Side-chain swaps in a nanobody against a bacterial DUF4440 domain-containing protein

Target sequence: MELTQYTDEQLWEIGNALMDNLMQASTEIDHQSHVQDFTQRLSDIVQPEYFERVVKKYQQEKGLFTARTPVDIFRRESSVAFVWKQGFSLAKGEFVAEMVMMKVDGRWLVDHAAVF

Starting nanobody: EVQLVESGGGVVQPGGSLRLSCAASGFEFGVFNMHWVRQAPGKGPEWVSSINRFESTILYADSVKGRFTISRDNSKNTLYLQMNSLRPEDTALYYCARTNPSRQRDLRDIRYIDYSSQGTLVTVSS

Predicted starting complex, target first:
């Protein structure tokens, strides 16, 4: 119901903005900005010490995020999942970036984000 | 030292094409948003196009939509502008610029430019 009021273009715009922010914050190793739009559930998982270890590890092994190319969007009953191809500055090949967002009390929040 | 050096300008007839390049050095190119700006003789700067560091958002001024294509190659530290179907009103000094995504909320807001190139002249005339 709620999701039917949005076009795919509108959902991509929202999802890209959320993903841009959390990835930029990841590049800067800025935990507070990284989780600013997370659900409480995801915030409880992504604590500062865990976040720093993950970021430092991928930056050392793969470098910095580069191009993120849309692959597809998936509408669920109350959430939207996104998949992109993700590049890194020091790694060859294509990686998977995925994110799930949902609307909570009028705000779009991130409930899942991963790159592999 | 931060440098942005553009090339590819010149004289072309209406309907023609040019490809501008902007080579970056002295900074981590892949973490900046990049822009093309132009300035016609006697006029103020006009934003032309932007591409964010992730290439997830690409924007164009209405006057160039469908004719110009911005791209970047982070492996070569280079920004490009492919200009097709050129018109006399596209005549201007074209320069590239960067912005720090941490400080820029709107990709079109060129007030956050902290470095720009000298510019390359594009002249479209019969």
């Amino acid at each position: 119901m709620e999701l039917t009021q949005y076009t795919d273009e509108q959902l991509w715009e929202i999802g890209n903005a959320l993903m841009d922010n959390l990835m930029q914050a990841s590049t800067e190793i800025d935990h507070q900005s990284h989780v600013q739009d997370f659900t409480q559930r995801l915030s409880d998982i992504v604590q500062p010490e865990y976040f720093e270890r993950v970021v430092k590890k991928y930056q050392q092994e793969k470098g910095l995020f580069t191009a993120r190319t849309p692959v597809d969007i998936f509408r669920r009953e109350s959430s939207v999942a996104f998949v992109w191809k993700q590049g890194f500055s020091l790694a060859k090949g294509e990686f998977v970036a995925e994110m799930v967002m949902m609307k909570v009390d009028g705000r779009w929040l991130v409930d899942h984000a991963a790159v592999f | 030292e931060v440098q942005l050096v553009e090339s590819g300008g010149g004289v072309v007839q209406p309907g023609g094409s040019l490809r501008l390049s902007c080579a970056a050095s002295g900074f981590e190119f892949g973490v900046f948003n990049m822009h093309w700006v132009r300035q016609a003789p006697g006029k103020g700067p006009e934003w032309v196009s932007s591409i964010n560091r992730f290439e997830s958002t690409i924007l164009y001024a209405d006057s160039v939509k469908g004719r110009f294509t911005i791209s970047r190659d982070n492996s070569k530290n280079t920004l490009y502008l492919q200009m097709n179907s050129l018109r006399p009103e596209d005549t201007a000094l074209y320069y590239c610029a960067r912005t720090n995504p941490s400080r820029q909320r709107d990709l079109r807001d060129i007030r956050y430019i902290d470095y720009s190139s000298q510019g390359t002249l594009v002249t479209v005339s019969s």

The site combines a helical surface of the target, including D20, M23, Q24, T27 and E28, with a loop and strand running from L64 to R68 and the nearby S89. Both chains are numbered sequentially, without an antibody scheme. Every structure and outcome here is computed, with no affinity measurement behind it. Each variant is built on and compared with the working design, the best so far.

Problem. Binder T57 grazes target D20. Is it true that T57S would leave binding unaffected?

Solution. No, predicted binding rises, and this becomes the working design. S57 still only grazes D20. Binder E28, V31 and S56 gain packing on target S89, L64 and N16 respectively, while binder P101 stops packing on target Q24 and binder S102 loses its hydrogen bond to target E28. Removing a methyl group may let the loops settle differently.

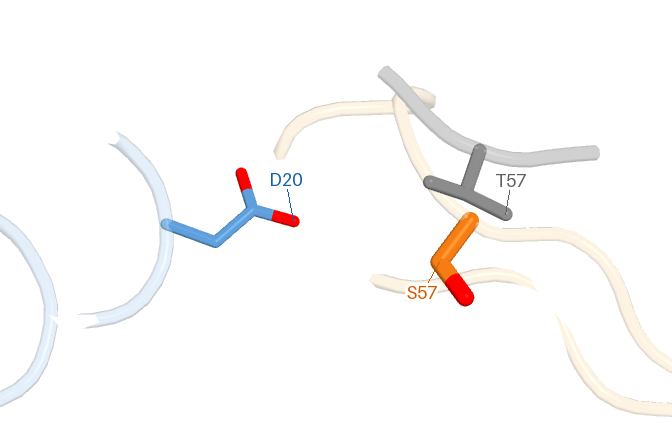
T57S beside target D20, with the old side chain gray, the new one orange and the target blue. Here and below, any dashes link polar atoms that lie close in one sampled model; only those that persist from model to model count as bonds in the text.

Problem. Binder F54 rests against target D20, M23, F65 and R68, with a backbone-to-backbone hydrogen bond to R68. Does the nanobody bind better with F54Y?

Solution. No, it is predicted to bind far worse. The pose changes, and Y54 hydrogen-bonds to target N21 and D37 and lies against Q36 and D37. The original, partly nonpolar patch probably cannot accommodate the added hydroxyl.

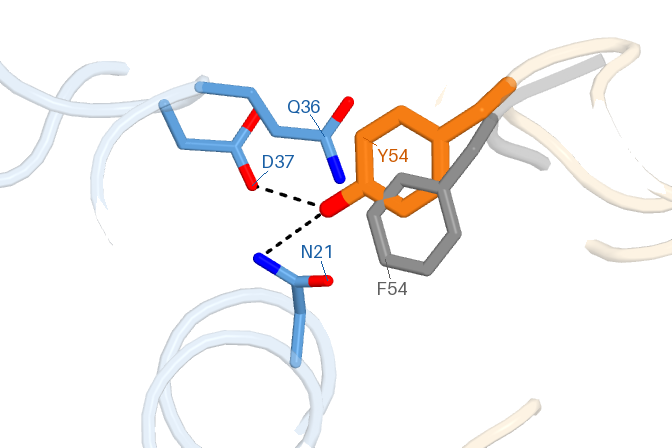
F54Y with target N21, Q36 and D37.

Problem. Binder S56 sits against target N16 and hydrogen-bonds to D20. Briefly, what does S56H do to binding?

Solution. It greatly impairs predicted binding, and no reliable pose emerges. A ring may be too bulky to replace the small hydroxyl beside D20.

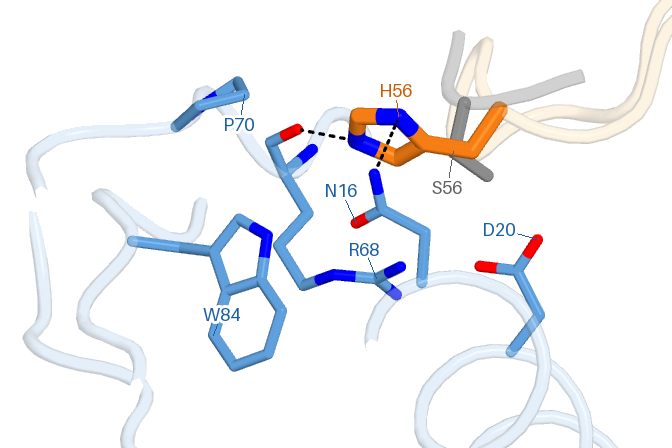
S56H with target N16, D20 and R68.

Problem. Binder G30 lightly brushes target F65 and T66. Does binding survive G30S intact?

Solution. No, modelled binding weakens sharply. S30 presses against T66, but binder R105 loses its salt bridge to target D30. The loop may need glycine's small size or backbone freedom.

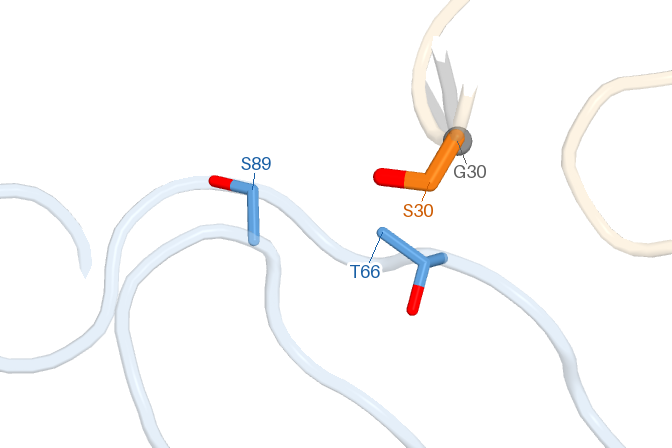
G30S with target T66 and S89.

Problem. The backbone of binder P101 hydrogen-bonds to target Q24. Does P101H reduce binding?

Solution. Yes, predicted binding falls steeply, and the nanobody's placement becomes uncertain. Proline restricts its backbone, which may be what holds this loop toward Q24.

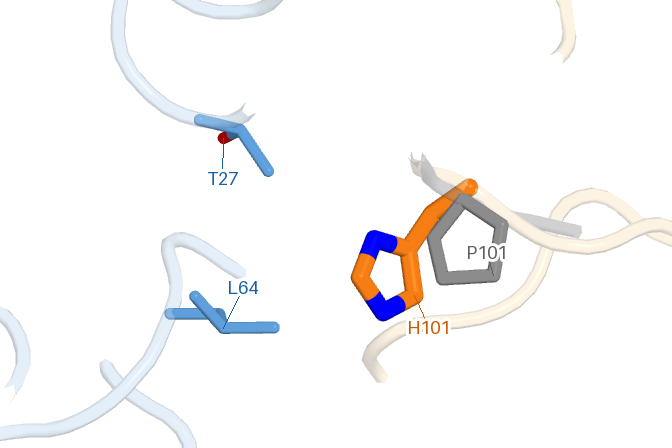
P101H with target T27 and L64.

Problem. Binder E28 and V31 lie against target S89 and L64 respectively, while binder G30 skims target F65 and T66. Would E28D/G30D/V31I be a step backward?

Solution. Yes, computed binding worsens greatly, with no dependable pose. Losing glycine is a plausible cause, given G30S, but this variant does not separate the swaps.

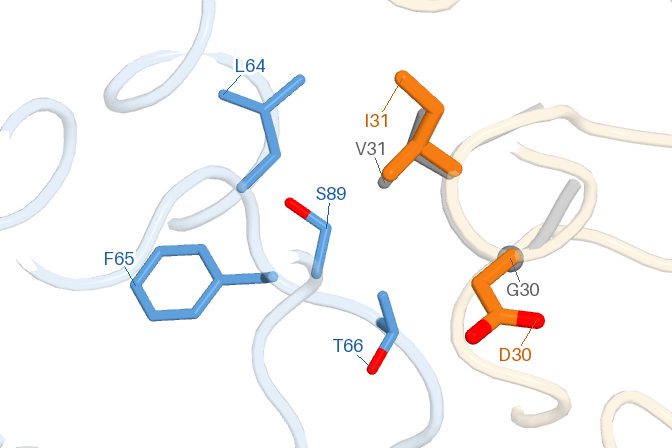
V31I and G30D with target L64, F65, T66 and S89.

Problem. Binder V31 makes a nonpolar contact with target L64. Is it true that V31M would leave binding unaffected?

Solution. No, predicted binding drops a long way, and the pose is unresolved. Methionine is also nonpolar, so its longer, unbranched shape is the likelier difficulty.

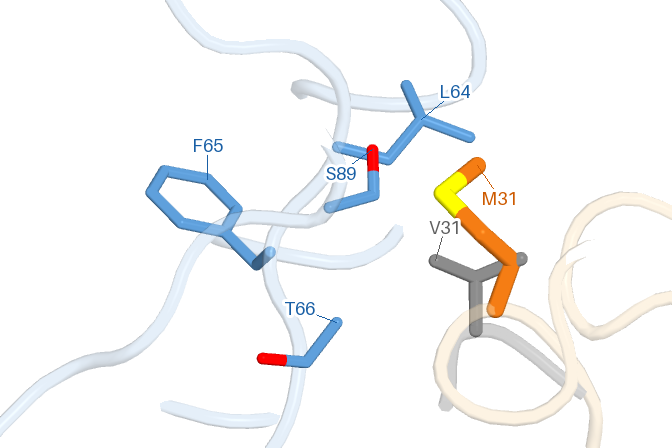
V31M with target L64, F65, T66 and S89.

Problem. Binder N52 hydrogen-bonds to target D20, which binder S57 grazes, and binder S102 brushes target Q24, T27 and E28. Does the nanobody bind better with N52H/S57N/S102N?

Solution. No, the prediction is far worse and offers no trustworthy pose. Every side chain grows, so crowding is possible, though no single swap can be blamed.

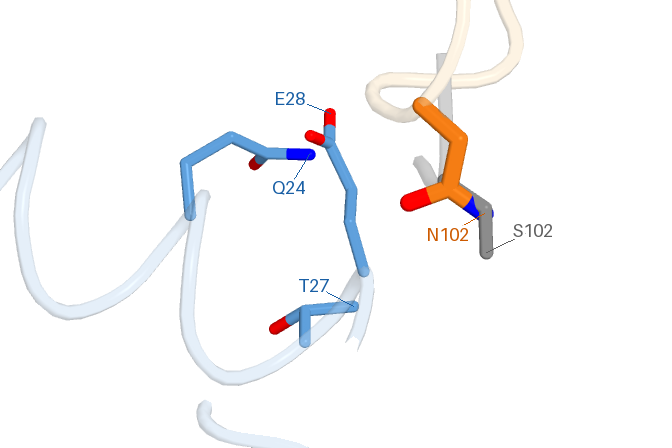
S102N with target Q24, T27 and E28.

Problem. Binder E28 leans on target S89. Briefly, what does E28L do to binding?

Solution. It impairs modelled binding. L28 hardly reaches S89, binder S56 stops packing against target N16, and binder R105 loses its salt bridge to target D30. A polar side chain may suit the spot beside this serine better.

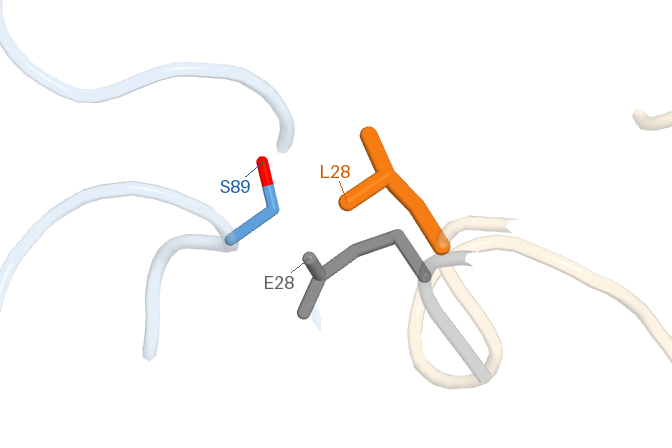
E28L with target S89.

Problem. Binder V31 sits against target L64. Does binding survive V31F intact?

Solution. No, it is predicted to weaken severely, and no convincing pose remains. Together with V31M, this suggests that the space beside L64 suits neither a long chain nor a broad ring.

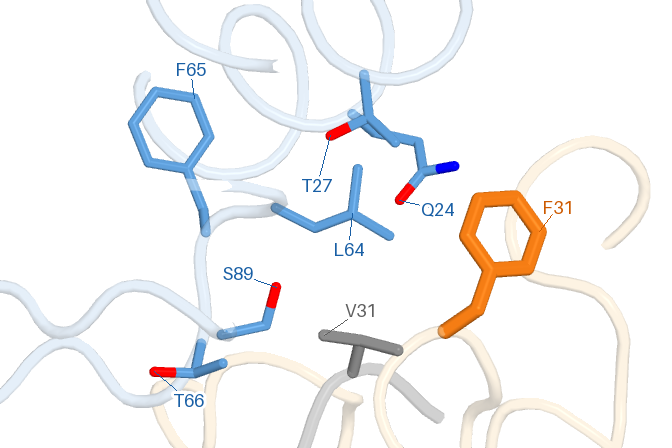
V31F with target residues including L64, F65 and T66.

Problem. Binder V31 contacts target L64, binder F54 covers the patch around target M23 and F65, and binder R103 skims target Q24 and E28. Does V31E/F54R/R103Y reduce binding?

Solution. Yes, computed binding is much reduced, with no settled pose. Placing charges at two largely nonpolar contacts is probably costly, although the effect of each swap is unknown.

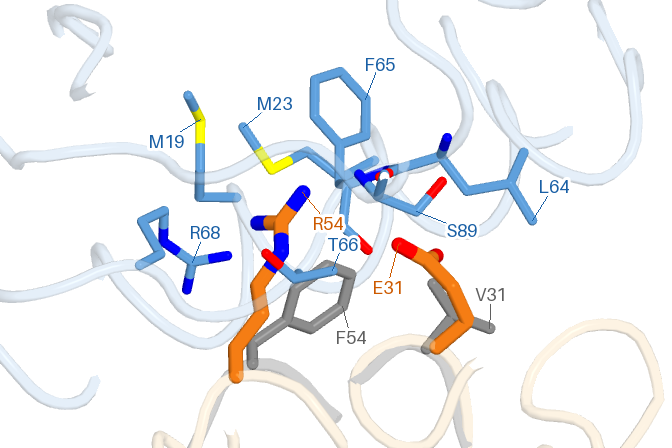
F54R and V31E with target M23, L64, F65 and R68.

Problem. Binder R53 lies against target T27 and hydrogen-bonds to it and to the target F65 backbone. Binder S56 touches target N16 and hydrogen-bonds to D20, which binder S57 brushes. Would R53S/S56K/S57H be a step backward?

Solution. Yes, a large one in predicted binding, and the nanobody cannot be placed reliably. Serine probably cannot span arginine's contacts, while the larger residues may crowd D20 despite lysine's complementary charge.

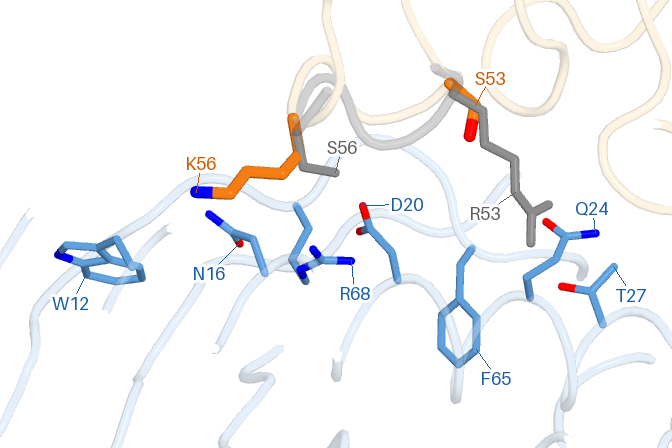
S56K and R53S with target N16, D20, T27 and F65.

Problem. Binder R105 rests on target Q24 and E28, forms salt bridges with target E28 and D30, and hydrogen-bonds to target S33. Is it true that R105K would leave binding unaffected?

Solution. No, predicted binding drops. K105 makes no lasting contact, and binder E28 stops packing on target S89. Binder P101 trades its hydrogen bond to target Q24 for packing, and binder S102 regains its bond to target E28. Charge alone apparently cannot replace arginine's reach and forked hydrogen-bonding group.

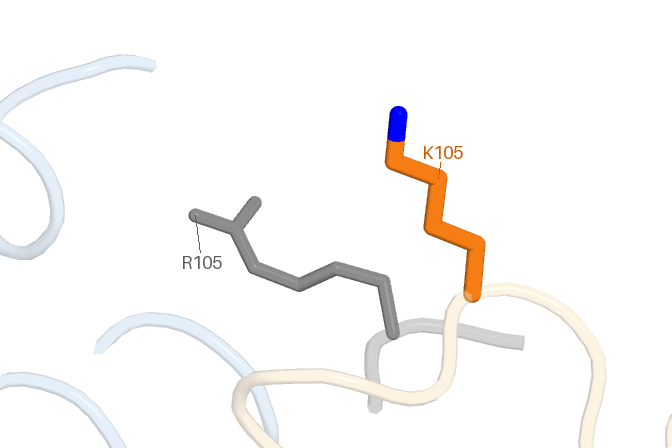
A close view of R105K.

Problem. Binder E55 grazes target A67, binder Q104 grazes target Q24 and E28, and binder R111 has no consistent target contact. Does the nanobody bind better with E55G/Q104N/R111F?

Solution. No, modelled binding is far worse, and the pose is uncertain. These faint contacts do not explain the loss, though altered loop shape might.

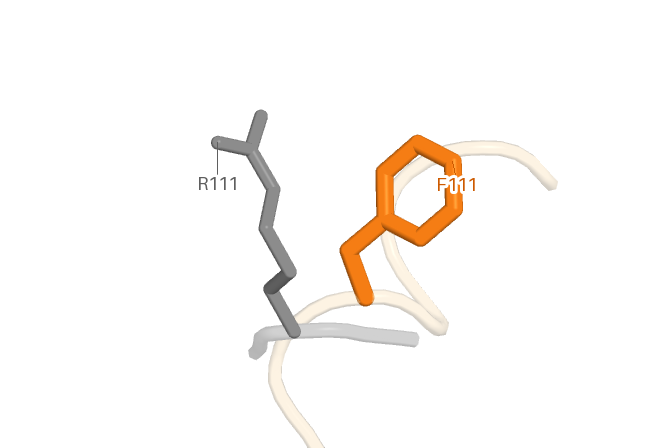
A close view of R111F.

Problem. Binder R103 and Q104 both brush target Q24 and E28, while binder R111 has no steady partner on the target. Briefly, what does R103F/Q104N/R111D do to binding?

Solution. It badly impairs predicted binding and yields no credible pose. Removing two positive charges and adding a negative one may disfavor this loop's approach to acidic target E28 and D30. Q104N, shared with the previous variant, could also contribute.

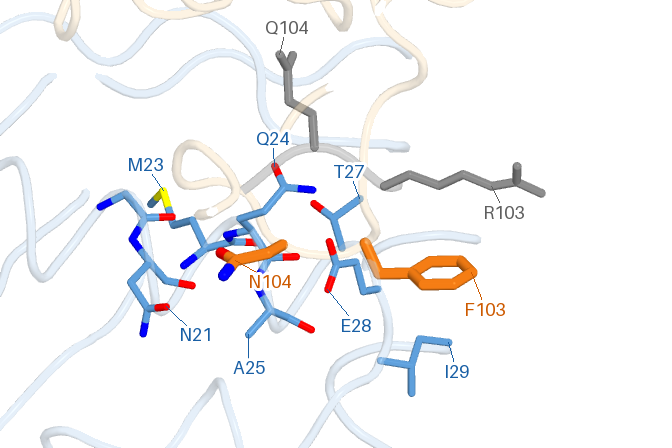
R103F and Q104N with target N21, Q24, A25 and E28.

Problem. Binder E28 and V31 rest on target S89 and L64 respectively, and binder S102 skims target Q24, T27 and E28. Does binding survive E28D/V31I/S102A intact?

Solution. Yes, and predicted binding improves, so these swaps join T57S in the working design. I31 keeps the L64 contact, D28 only grazes S89, and A102 brushes target Q24 and E28. Binder R103 gains a hydrogen bond to target N21 and packing on Q24 and A25. Binder N52 loses its bond to target D20, and binder R105 loses its salt bridges.

Isoleucine may fit because it branches near the backbone like valine, and alanine may let its loop shift, but no swap earns the credit alone. E28D/V31I fares badly alongside G30D, which casts further suspicion on losing glycine, although position 102 differs too.

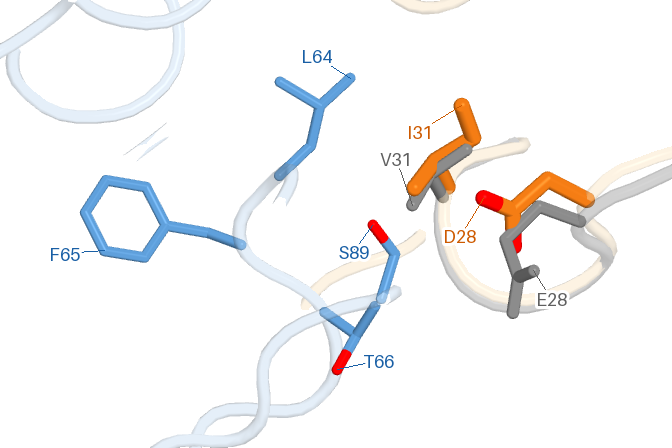
V31I and E28D with target L64, F65, T66 and S89.

Problem. Binder G30 and N52 now graze target T66 and D20 respectively. Binder F54 lies against target D20, M23 and F65 and pairs its backbone with that of R68. Does G30S/N52L/F54L reduce binding?

Solution. Yes, computed binding falls sharply, with no reliable pose. G30S alone is harmful in the previous working design and could suffice here. Leucine may also be a poor substitute for the flat ring at 54.

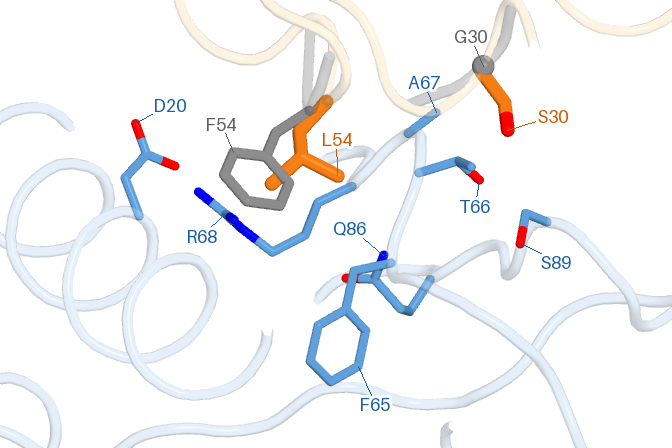
F54L and G30S with target D20, F65, T66 and R68.

Problem. Binder F54 occupies the patch around target M23 and F65, binder S56 contacts target N16 and D20, and binder A102 brushes target Q24 and E28. Would F54Q/S56N/A102T be a step backward?

Solution. Yes, predicted binding worsens greatly, and no clear pose is found. Losing the ring and enlarging position 56 both echo earlier losses, but their shares cannot be separated.

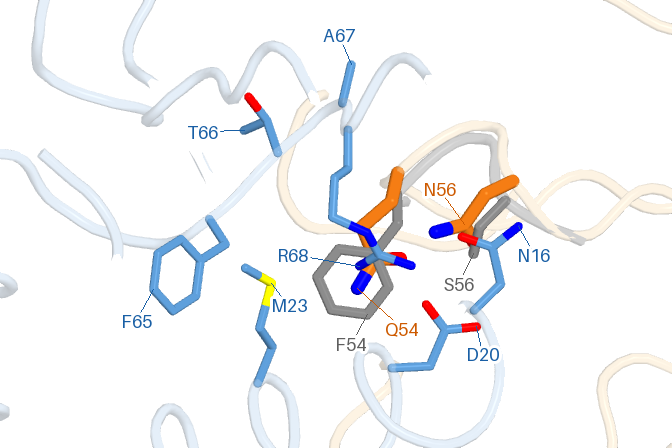
F54Q and S56N with target N16, D20, M23 and F65.

The best design overall carries E28D/V31I/T57S/S102A. It is predicted to bind far better than the starting nanobody, with moderate confidence in the modelled interface.

Final sequence: EVQLVESGGGVVQPGGSLRLSCAASGFDFGIFNMHWVRQAPGKGPEWVSSINRFESSILYADSVKGRFTISRDNSKNTLYLQMNSLRPEDTALYYCARTNPARQRDLRDIRYIDYSSQGTLVTVSS

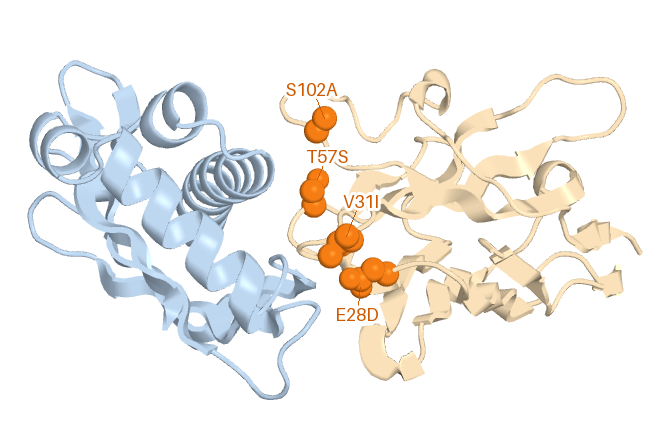
The final complex, with the target pale blue, the binder pale orange and side chains that differ from the start as orange spheres.

Against this target, the predictions favor an interface built around binder positions 53 to 56. R53 reaches target Q24, T27 and the F65 backbone. F54 sets a plain aromatic ring against target D20, M23 and F65 while pairing backbones with target R68. Binder E55 rests on target A67, and the small S56 offers a hydrogen bond to target D20.

On either side, they favor binder glycine at 30, valine or isoleucine at 31 against target L64, and proline at 101 beside target Q24. They also favor a binder arginine on the helical surface. In the final design this is R103, which hydrogen-bonds to target N21, S33 and Q36. Small residues at binder 57 and 102 and an acidic one at 28 accompany the best result.

The predictions disfavor a hydroxyl on the ring at binder 54, bulk at 56, long or aromatic side chains at 31, and replacement of G30 or P101. Even lysine for arginine at 105 lowers predicted binding, so side-chain shape appears to matter as well as charge and polarity.